Changing a nanobody against a Peptostreptococcaceae sigma factor

The target was a sigma factor from Peptostreptococcaceae, or possibly one domain of it.

Target sequence: MQDTLIIKYIKKRKQEGIEMLIDKYSGLIASIVRNNLGKLTNYEEECVSDVFLAIWDNIEYFEKDKNTFKNWICVIAQYKAINYKKKYLEILIHLK

Starting nanobody, numbered sequentially: EVQLVESGGGLVQAGGSLRLSCVASGINAGLNFMAWYRQPPGNERDWVATIFSDKIRYADSVKGRFTVSRDNAKNTLYLQMNSLEPEDTATYYCWDIMKRIWGQGTLVTVSS

All structures and outcomes here were computed, not measured in an assay.

The first variant changed the binder's isoleucine 97 to leucine and methionine 98 to phenylalanine, both in CDR3. Its predicted grip on the target loosened. Leu97 still lay against target Ile18, while Phe98 kept target Ile22 and reached target Phe52, which binder Phe33 lost. The rings may have competed for space, but neither change was isolated. The starting design remained the parent sequence.

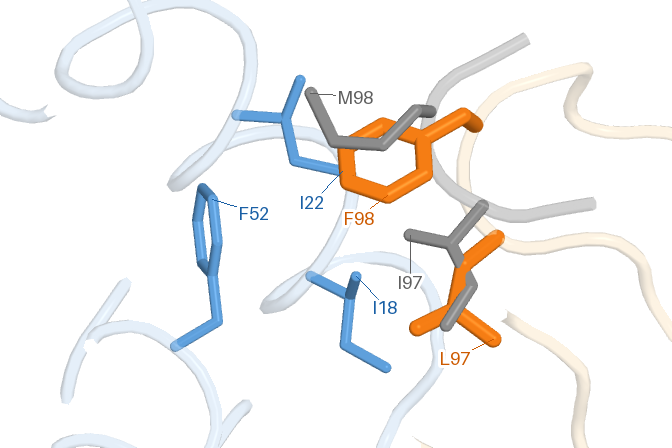
Isoleucine 97 to leucine and methionine 98 to phenylalanine, with old side chains gray, new ones orange, and target Ile18, Ile22 and Phe52 blue. Here and below, any dashes link polar atoms that lie close in one sampled model; the discussion ignores those that don't recur across predictions.

Under serine 53 to valine, in CDR2, the modelled affinity moved downward. Serine had grazed target Glu46 and Ser49, and valine grazed only the latter. A hydrophobic branch probably offered little to this polar patch.

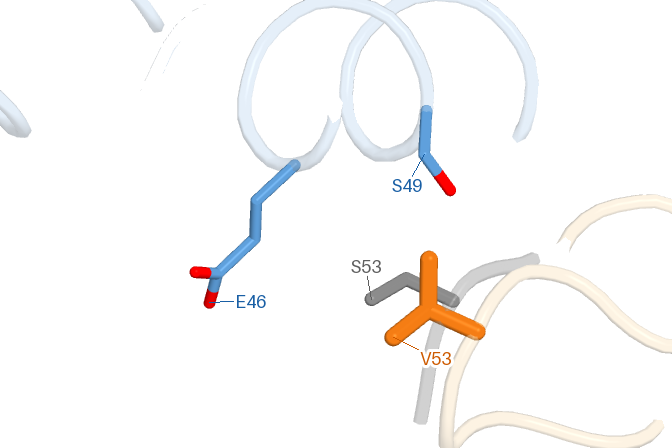
Serine 53 to valine, with target Glu46 and Ser49.

The predicted outcome of serine 53 to arginine with lysine 99 to arginine was an improvement in binding. Arg53 rested against target Glu46 and formed a salt bridge with it, while CDR3 position 99 had no lasting contact before or after. That suggested the long, positive side chain at 53 mattered more, though the changes came together. Both entered the parent sequence.

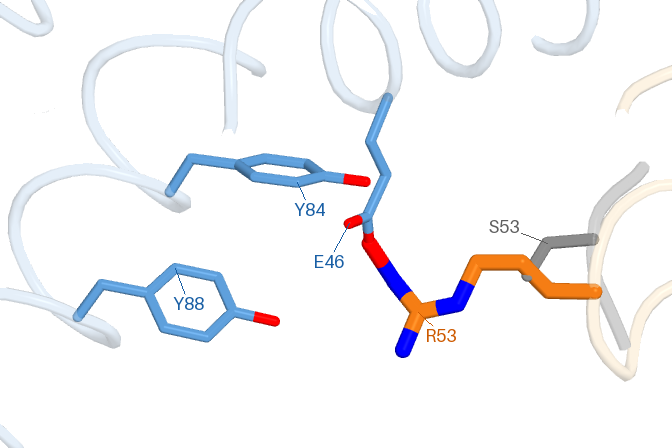
Serine 53 to arginine, with the old binder overlaid on the new pose, near target Glu46, Tyr84 and Tyr88.

Tryptophan 95 to arginine, in CDR3, was predicted to disfavor complex formation. The broad ring had covered target Gln15, Ile18 and Glu19, whereas arginine made only a salt bridge to that glutamate. The binder shifted, and its Tyr37 lost target Arg13 and Gln15. A charge pair apparently could not replace the ring's packing.

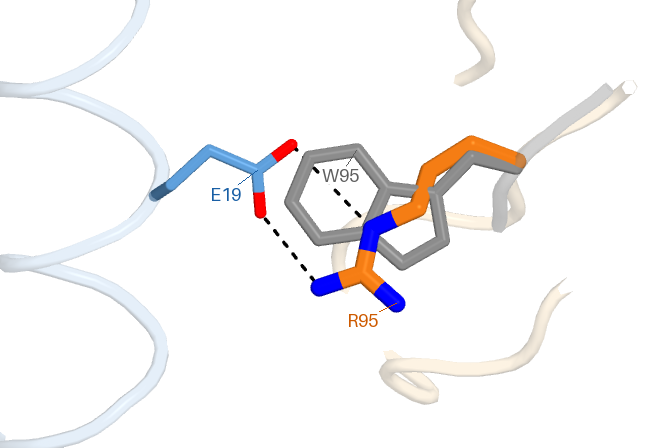
Tryptophan 95 to arginine, with the old binder overlaid on the new pose, near target Glu19.

Asparagine 32 to proline, in CDR1, with arginine 53 to serine greatly weakened predicted binding. Asn32 had brushed target Glu45 and Ser49, and Arg53 had paired with target Glu46. Neither replacement held a steady contact. The missing salt bridge and proline's constraint on the loop could both have contributed.

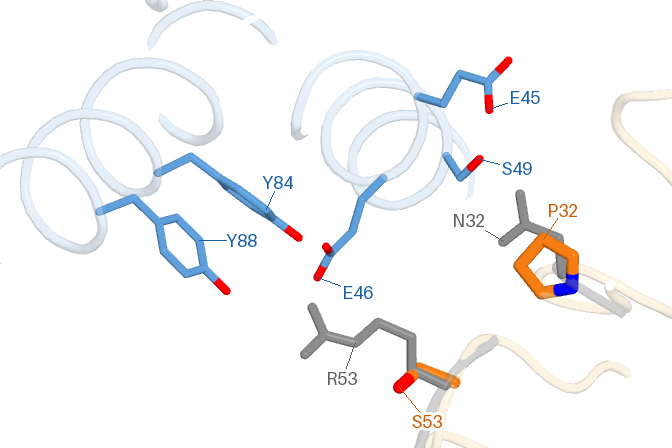
Asparagine 32 to proline and arginine 53 to serine, with target Glu45, Glu46 and Ser49.

In the phenylalanine 33 to leucine variant, the binder's computed hold was stronger. The CDR1 ring had pressed against target Ser49 and Leu53, while leucine only skimmed target Ser49 and Phe52. Meanwhile, binder Met98 and Arg100 gained contact with target Ile22, and binder Arg99 formed a salt bridge with target Glu45. The smaller side chain may have let CDR3 settle. Leu33 was carried forward.

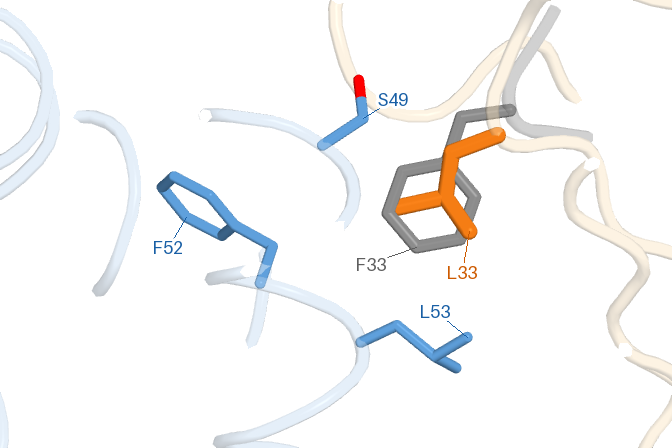
Phenylalanine 33 to leucine, with target Ser49, Phe52 and Leu53.

With alanine 29 to serine, the predicted grip neither tightened nor loosened appreciably. Neither residue at this CDR1 position consistently reached the target. Binder Ile97 lost target Ile18 without evident cost, and the parent sequence kept alanine.

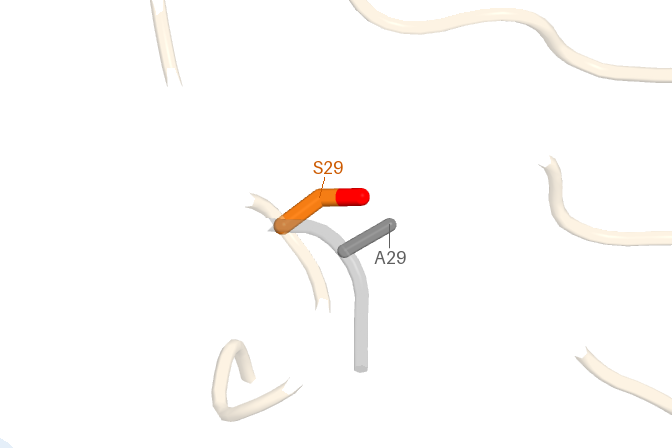
Alanine 29 to serine, with no target residue near enough to draw.

Under threonine 50 to proline, in CDR2, with isoleucine 97 to leucine, the expected affinity moved sharply downward. Thr50 had lightly touched target Leu53 and Trp56, and proline brushed only the latter. Position 97 moved from target Ile18 to Ile22. The binder shifted, losing framework bonds to target Arg13 and Lys14. Proline may have distorted the backbone, though its share was not isolated.

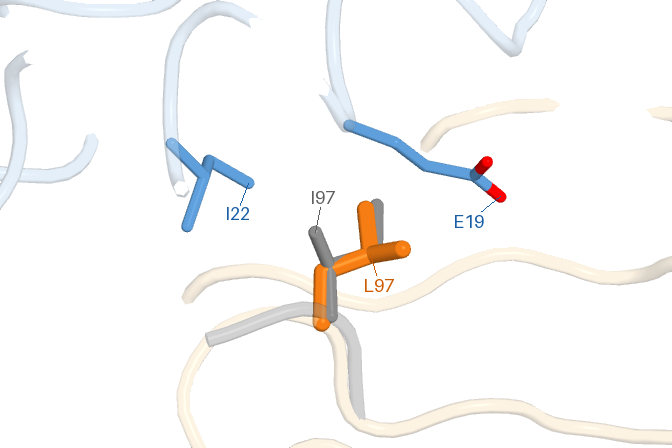
Isoleucine 97 to leucine, with the old binder overlaid on the new pose, near target Glu19 and Ile22.

The computed outcome of arginine 57 to lysine, in CDR2, was a loss in binding. Lysine kept both the packing and the salt bridge with target Asp57. Farther away, binder Arg100 traded target Ile22 for a hydrogen bond to the backbone of target Glu19. These contacts did not clearly explain the loss.

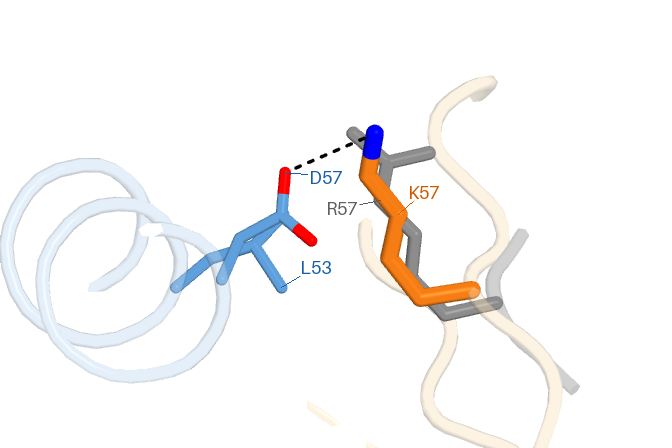
Arginine 57 to lysine, with target Leu53 and Asp57.

Arginine 100 to aspartate, in CDR3, disfavored complex formation in the prediction. Arginine had leaned on target Ile22 and paired with target Asp23. Aspartate did neither and placed a negative charge near target Glu19, where this acidic helix probably repelled it.

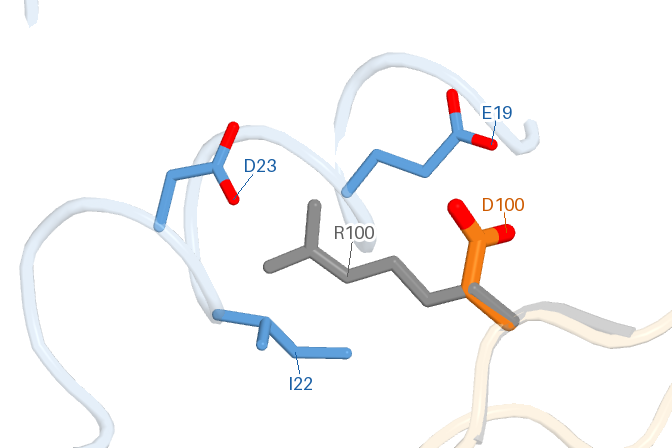
Arginine 100 to aspartate, with target Glu19, Ile22 and Asp23.

Leucine 33 to alanine with phenylalanine 52 to asparagine was expected to weaken binding greatly. In CDR2, binder Phe52 had spanned target Glu46, Ser49, Asp50 and Leu53, of which asparagine kept only Ser49 and Leu53. Ala33 no longer reached target Phe52. Shrinking both side chains probably left the interface underfilled.

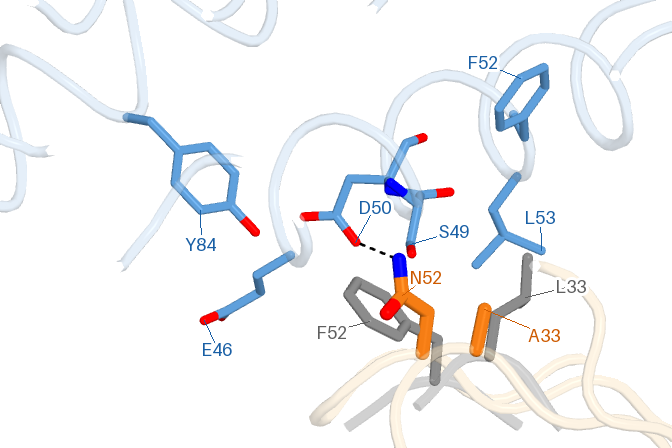
Leucine 33 to alanine and phenylalanine 52 to asparagine, with target Glu46, Ser49, Asp50, Phe52 and Leu53.

In the arginine 53 to isoleucine variant, the modelled hold was weaker. Isoleucine lay against target Glu45, Glu46 and Ser49 but could not form arginine's salt bridge, and binder Phe52 lost target Glu46 and Ser49. Matching the charge here seemed more useful than touching more residues.

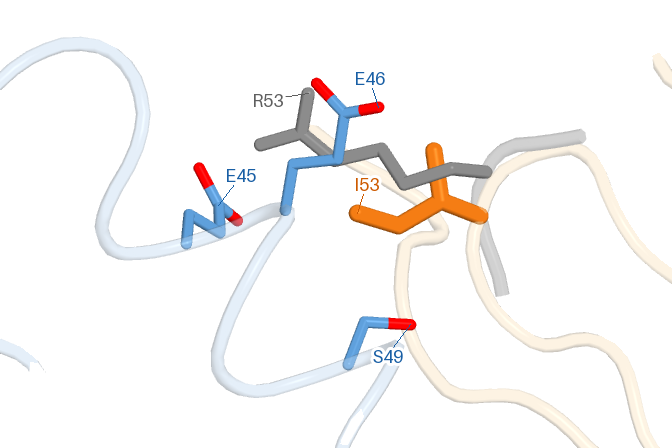
Arginine 53 to isoleucine, with the old binder overlaid on the new pose, near target Glu45, Glu46 and Ser49.

With leucine 33 to proline, the predicted grip loosened greatly. Proline sat against target Ser49, which leucine had only skimmed, but binder Phe52 came away from target Glu46, Ser49 and Asp50. Proline restricts the backbone and lacks an amide hydrogen, so it may have disturbed neighboring CDR2.

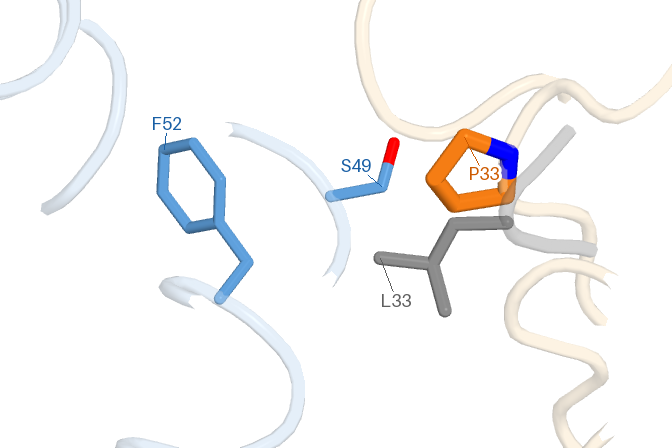
Leucine 33 to proline, with target Ser49 and Phe52.

Under leucine 33 to phenylalanine with arginine 53 to serine, the computed affinity moved downward. Phe33 met target Phe52 and Ser53 made a backbone hydrogen bond with target Ser49, but the salt bridge to target Glu46 disappeared. Arg99, the only remaining difference from the start, evidently could not sustain the gains alone.

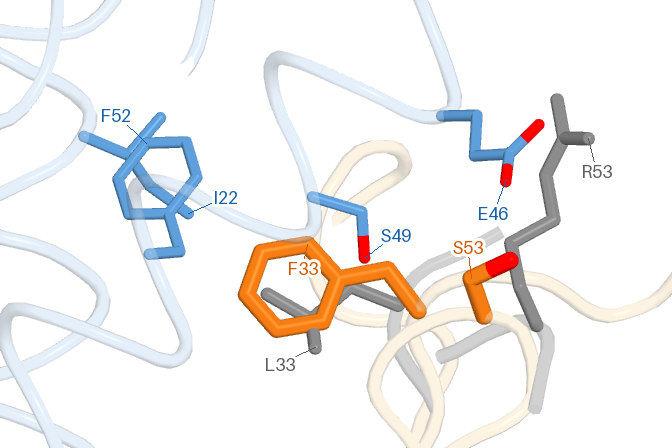
Leucine 33 to phenylalanine and arginine 53 to serine, with the old binder overlaid on the new pose, near target Glu46, Ser49 and Phe52.

For the binder's phenylalanine 52 to histidine, the predicted outcome was essentially no change. Histidine still covered target Glu46, Ser49 and Asp50, giving up target Leu53 but hydrogen bonding to the backbone of target Glu46. Elsewhere, binder Asn32 gained a hydrogen bond and Arg99 lost its salt bridge. Either flat ring seemed to fit, and the parent sequence kept phenylalanine.

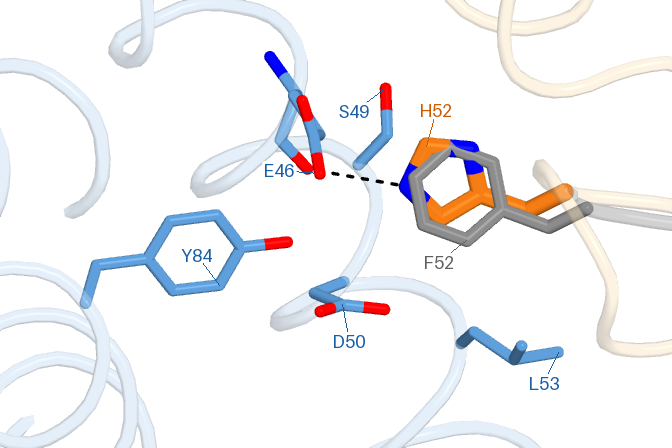
Phenylalanine 52 to histidine, with target Glu46, Ser49, Asp50 and Leu53.

Arginine 100 to valine was predicted to disfavor complex formation. Valine only grazed target Glu19 and Ile22, and the salt bridge to target Asp23 was gone. Since a neutral replacement also fared worse, arginine's reach and charge probably helped in their own right.

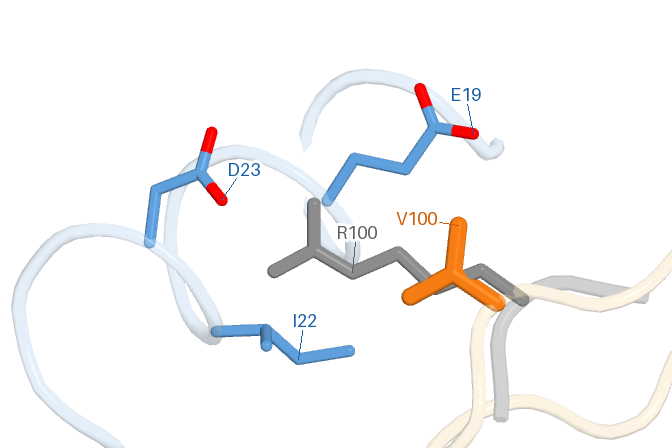
Arginine 100 to valine, with target Glu19, Ile22 and Asp23.

Arginine 53 to valine greatly weakened modelled binding. Valine still touched target Glu46 but offered no opposite charge, and binder Phe52 lost target Glu46, Ser49 and Asp50. As with isoleucine, this suggested that Arg53 also helped position the adjacent ring.

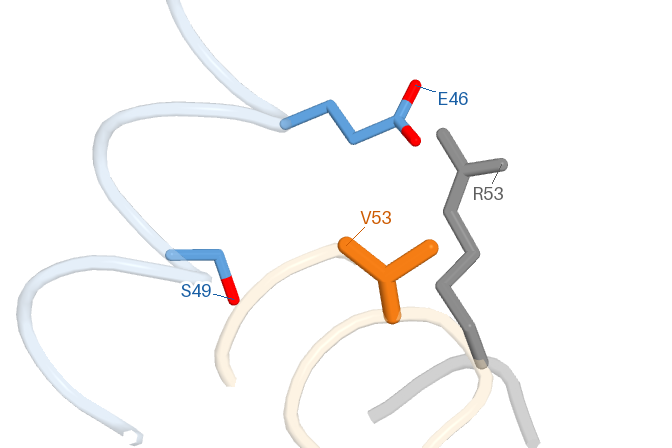
Arginine 53 to valine, with target Glu46 and Ser49.

In the threonine 50 to leucine variant, the predicted hold was stronger. Threonine had scarcely reached target Leu53 and Trp56, while leucine nestled against both, probably filling this hydrophobic patch better. Binder Arg57 lost its packing against target Asp57 but kept the salt bridge. Leu50 joined the parent sequence.

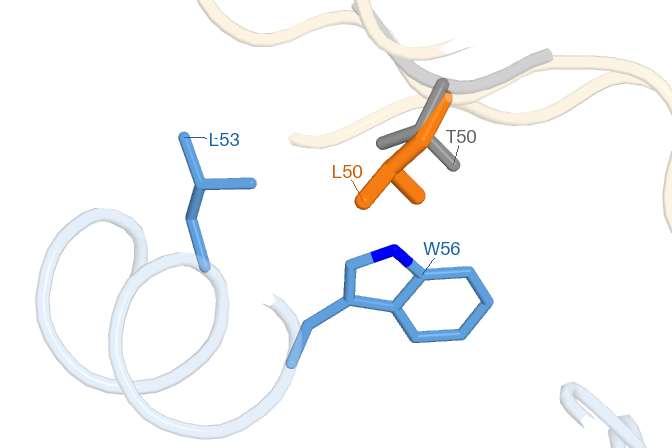
Threonine 50 to leucine, with target Leu53 and Trp56.

With leucine 33 to valine and arginine 99 to histidine, the computed grip loosened. Valine sat more firmly against target Ser49, but the shorter, mostly neutral histidine replaced the salt bridge to target Glu45 with a faint contact. Binder Ile97 and Met98 also lost target Ile18 and Ile22, respectively. Either change could have been responsible.

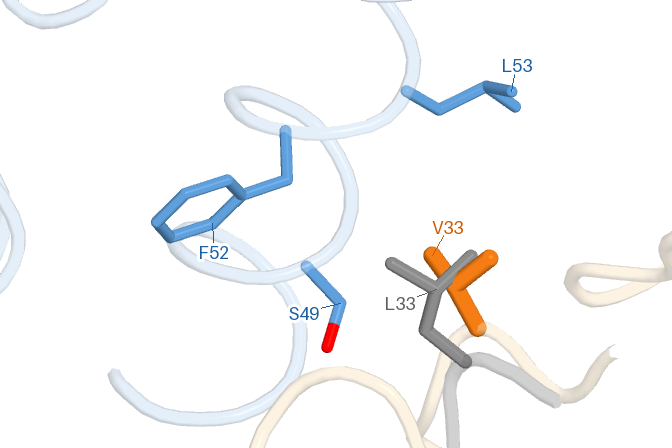
Leucine 33 to valine, with target Ser49, Phe52 and Leu53.

The best design carried Leu33, Leu50, Arg53 and Arg99. It was predicted to bind far better than the starting nanobody, with a confidently modelled interface.

Final sequence: EVQLVESGGGLVQAGGSLRLSCVASGINAGLNLMAWYRQPPGNERDWVALIFRDKIRYADSVKGRFTVSRDNAKNTLYLQMNSLEPEDTATYYCWDIMRRIWGQGTLVTVSS

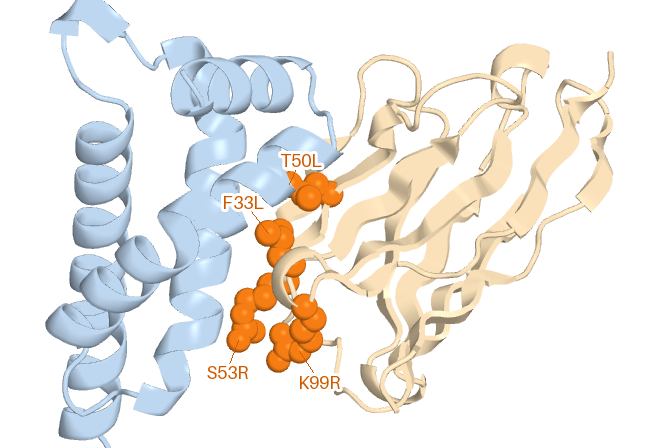
The final complex, with the target pale blue, the binder pale orange, and side chains that differ from the start as orange spheres.

Overall, the predictions favored long, positive side chains facing the target's acidic helices. Binder Arg53, Arg57 and Arg100 paired with target Glu46, Asp57 and Asp23, respectively, and every replacement tried for them fared worse, even lysine at 57. Binder Lys55 and Arg99 added salt bridges to target Asp50 and Glu45, though neither was changed alone.

For packing, the predictions favored leucine at binder position 50 against target Leu53 and Trp56, a flat ring at binder position 52, tryptophan at 95, and leucine over phenylalanine at 33. Binder Ile97 and Met98 covered target Ile18 and Ile22, while framework Tyr37, Glu44 through Trp47, and Trp102 held the target from Arg13 to Gln15. The predictions argued against valine or isoleucine at binder position 53, an acid or valine at 100, and shrinking 33 and 52 together. Every variant introducing proline also fared far worse, although only at 33 was it the sole change.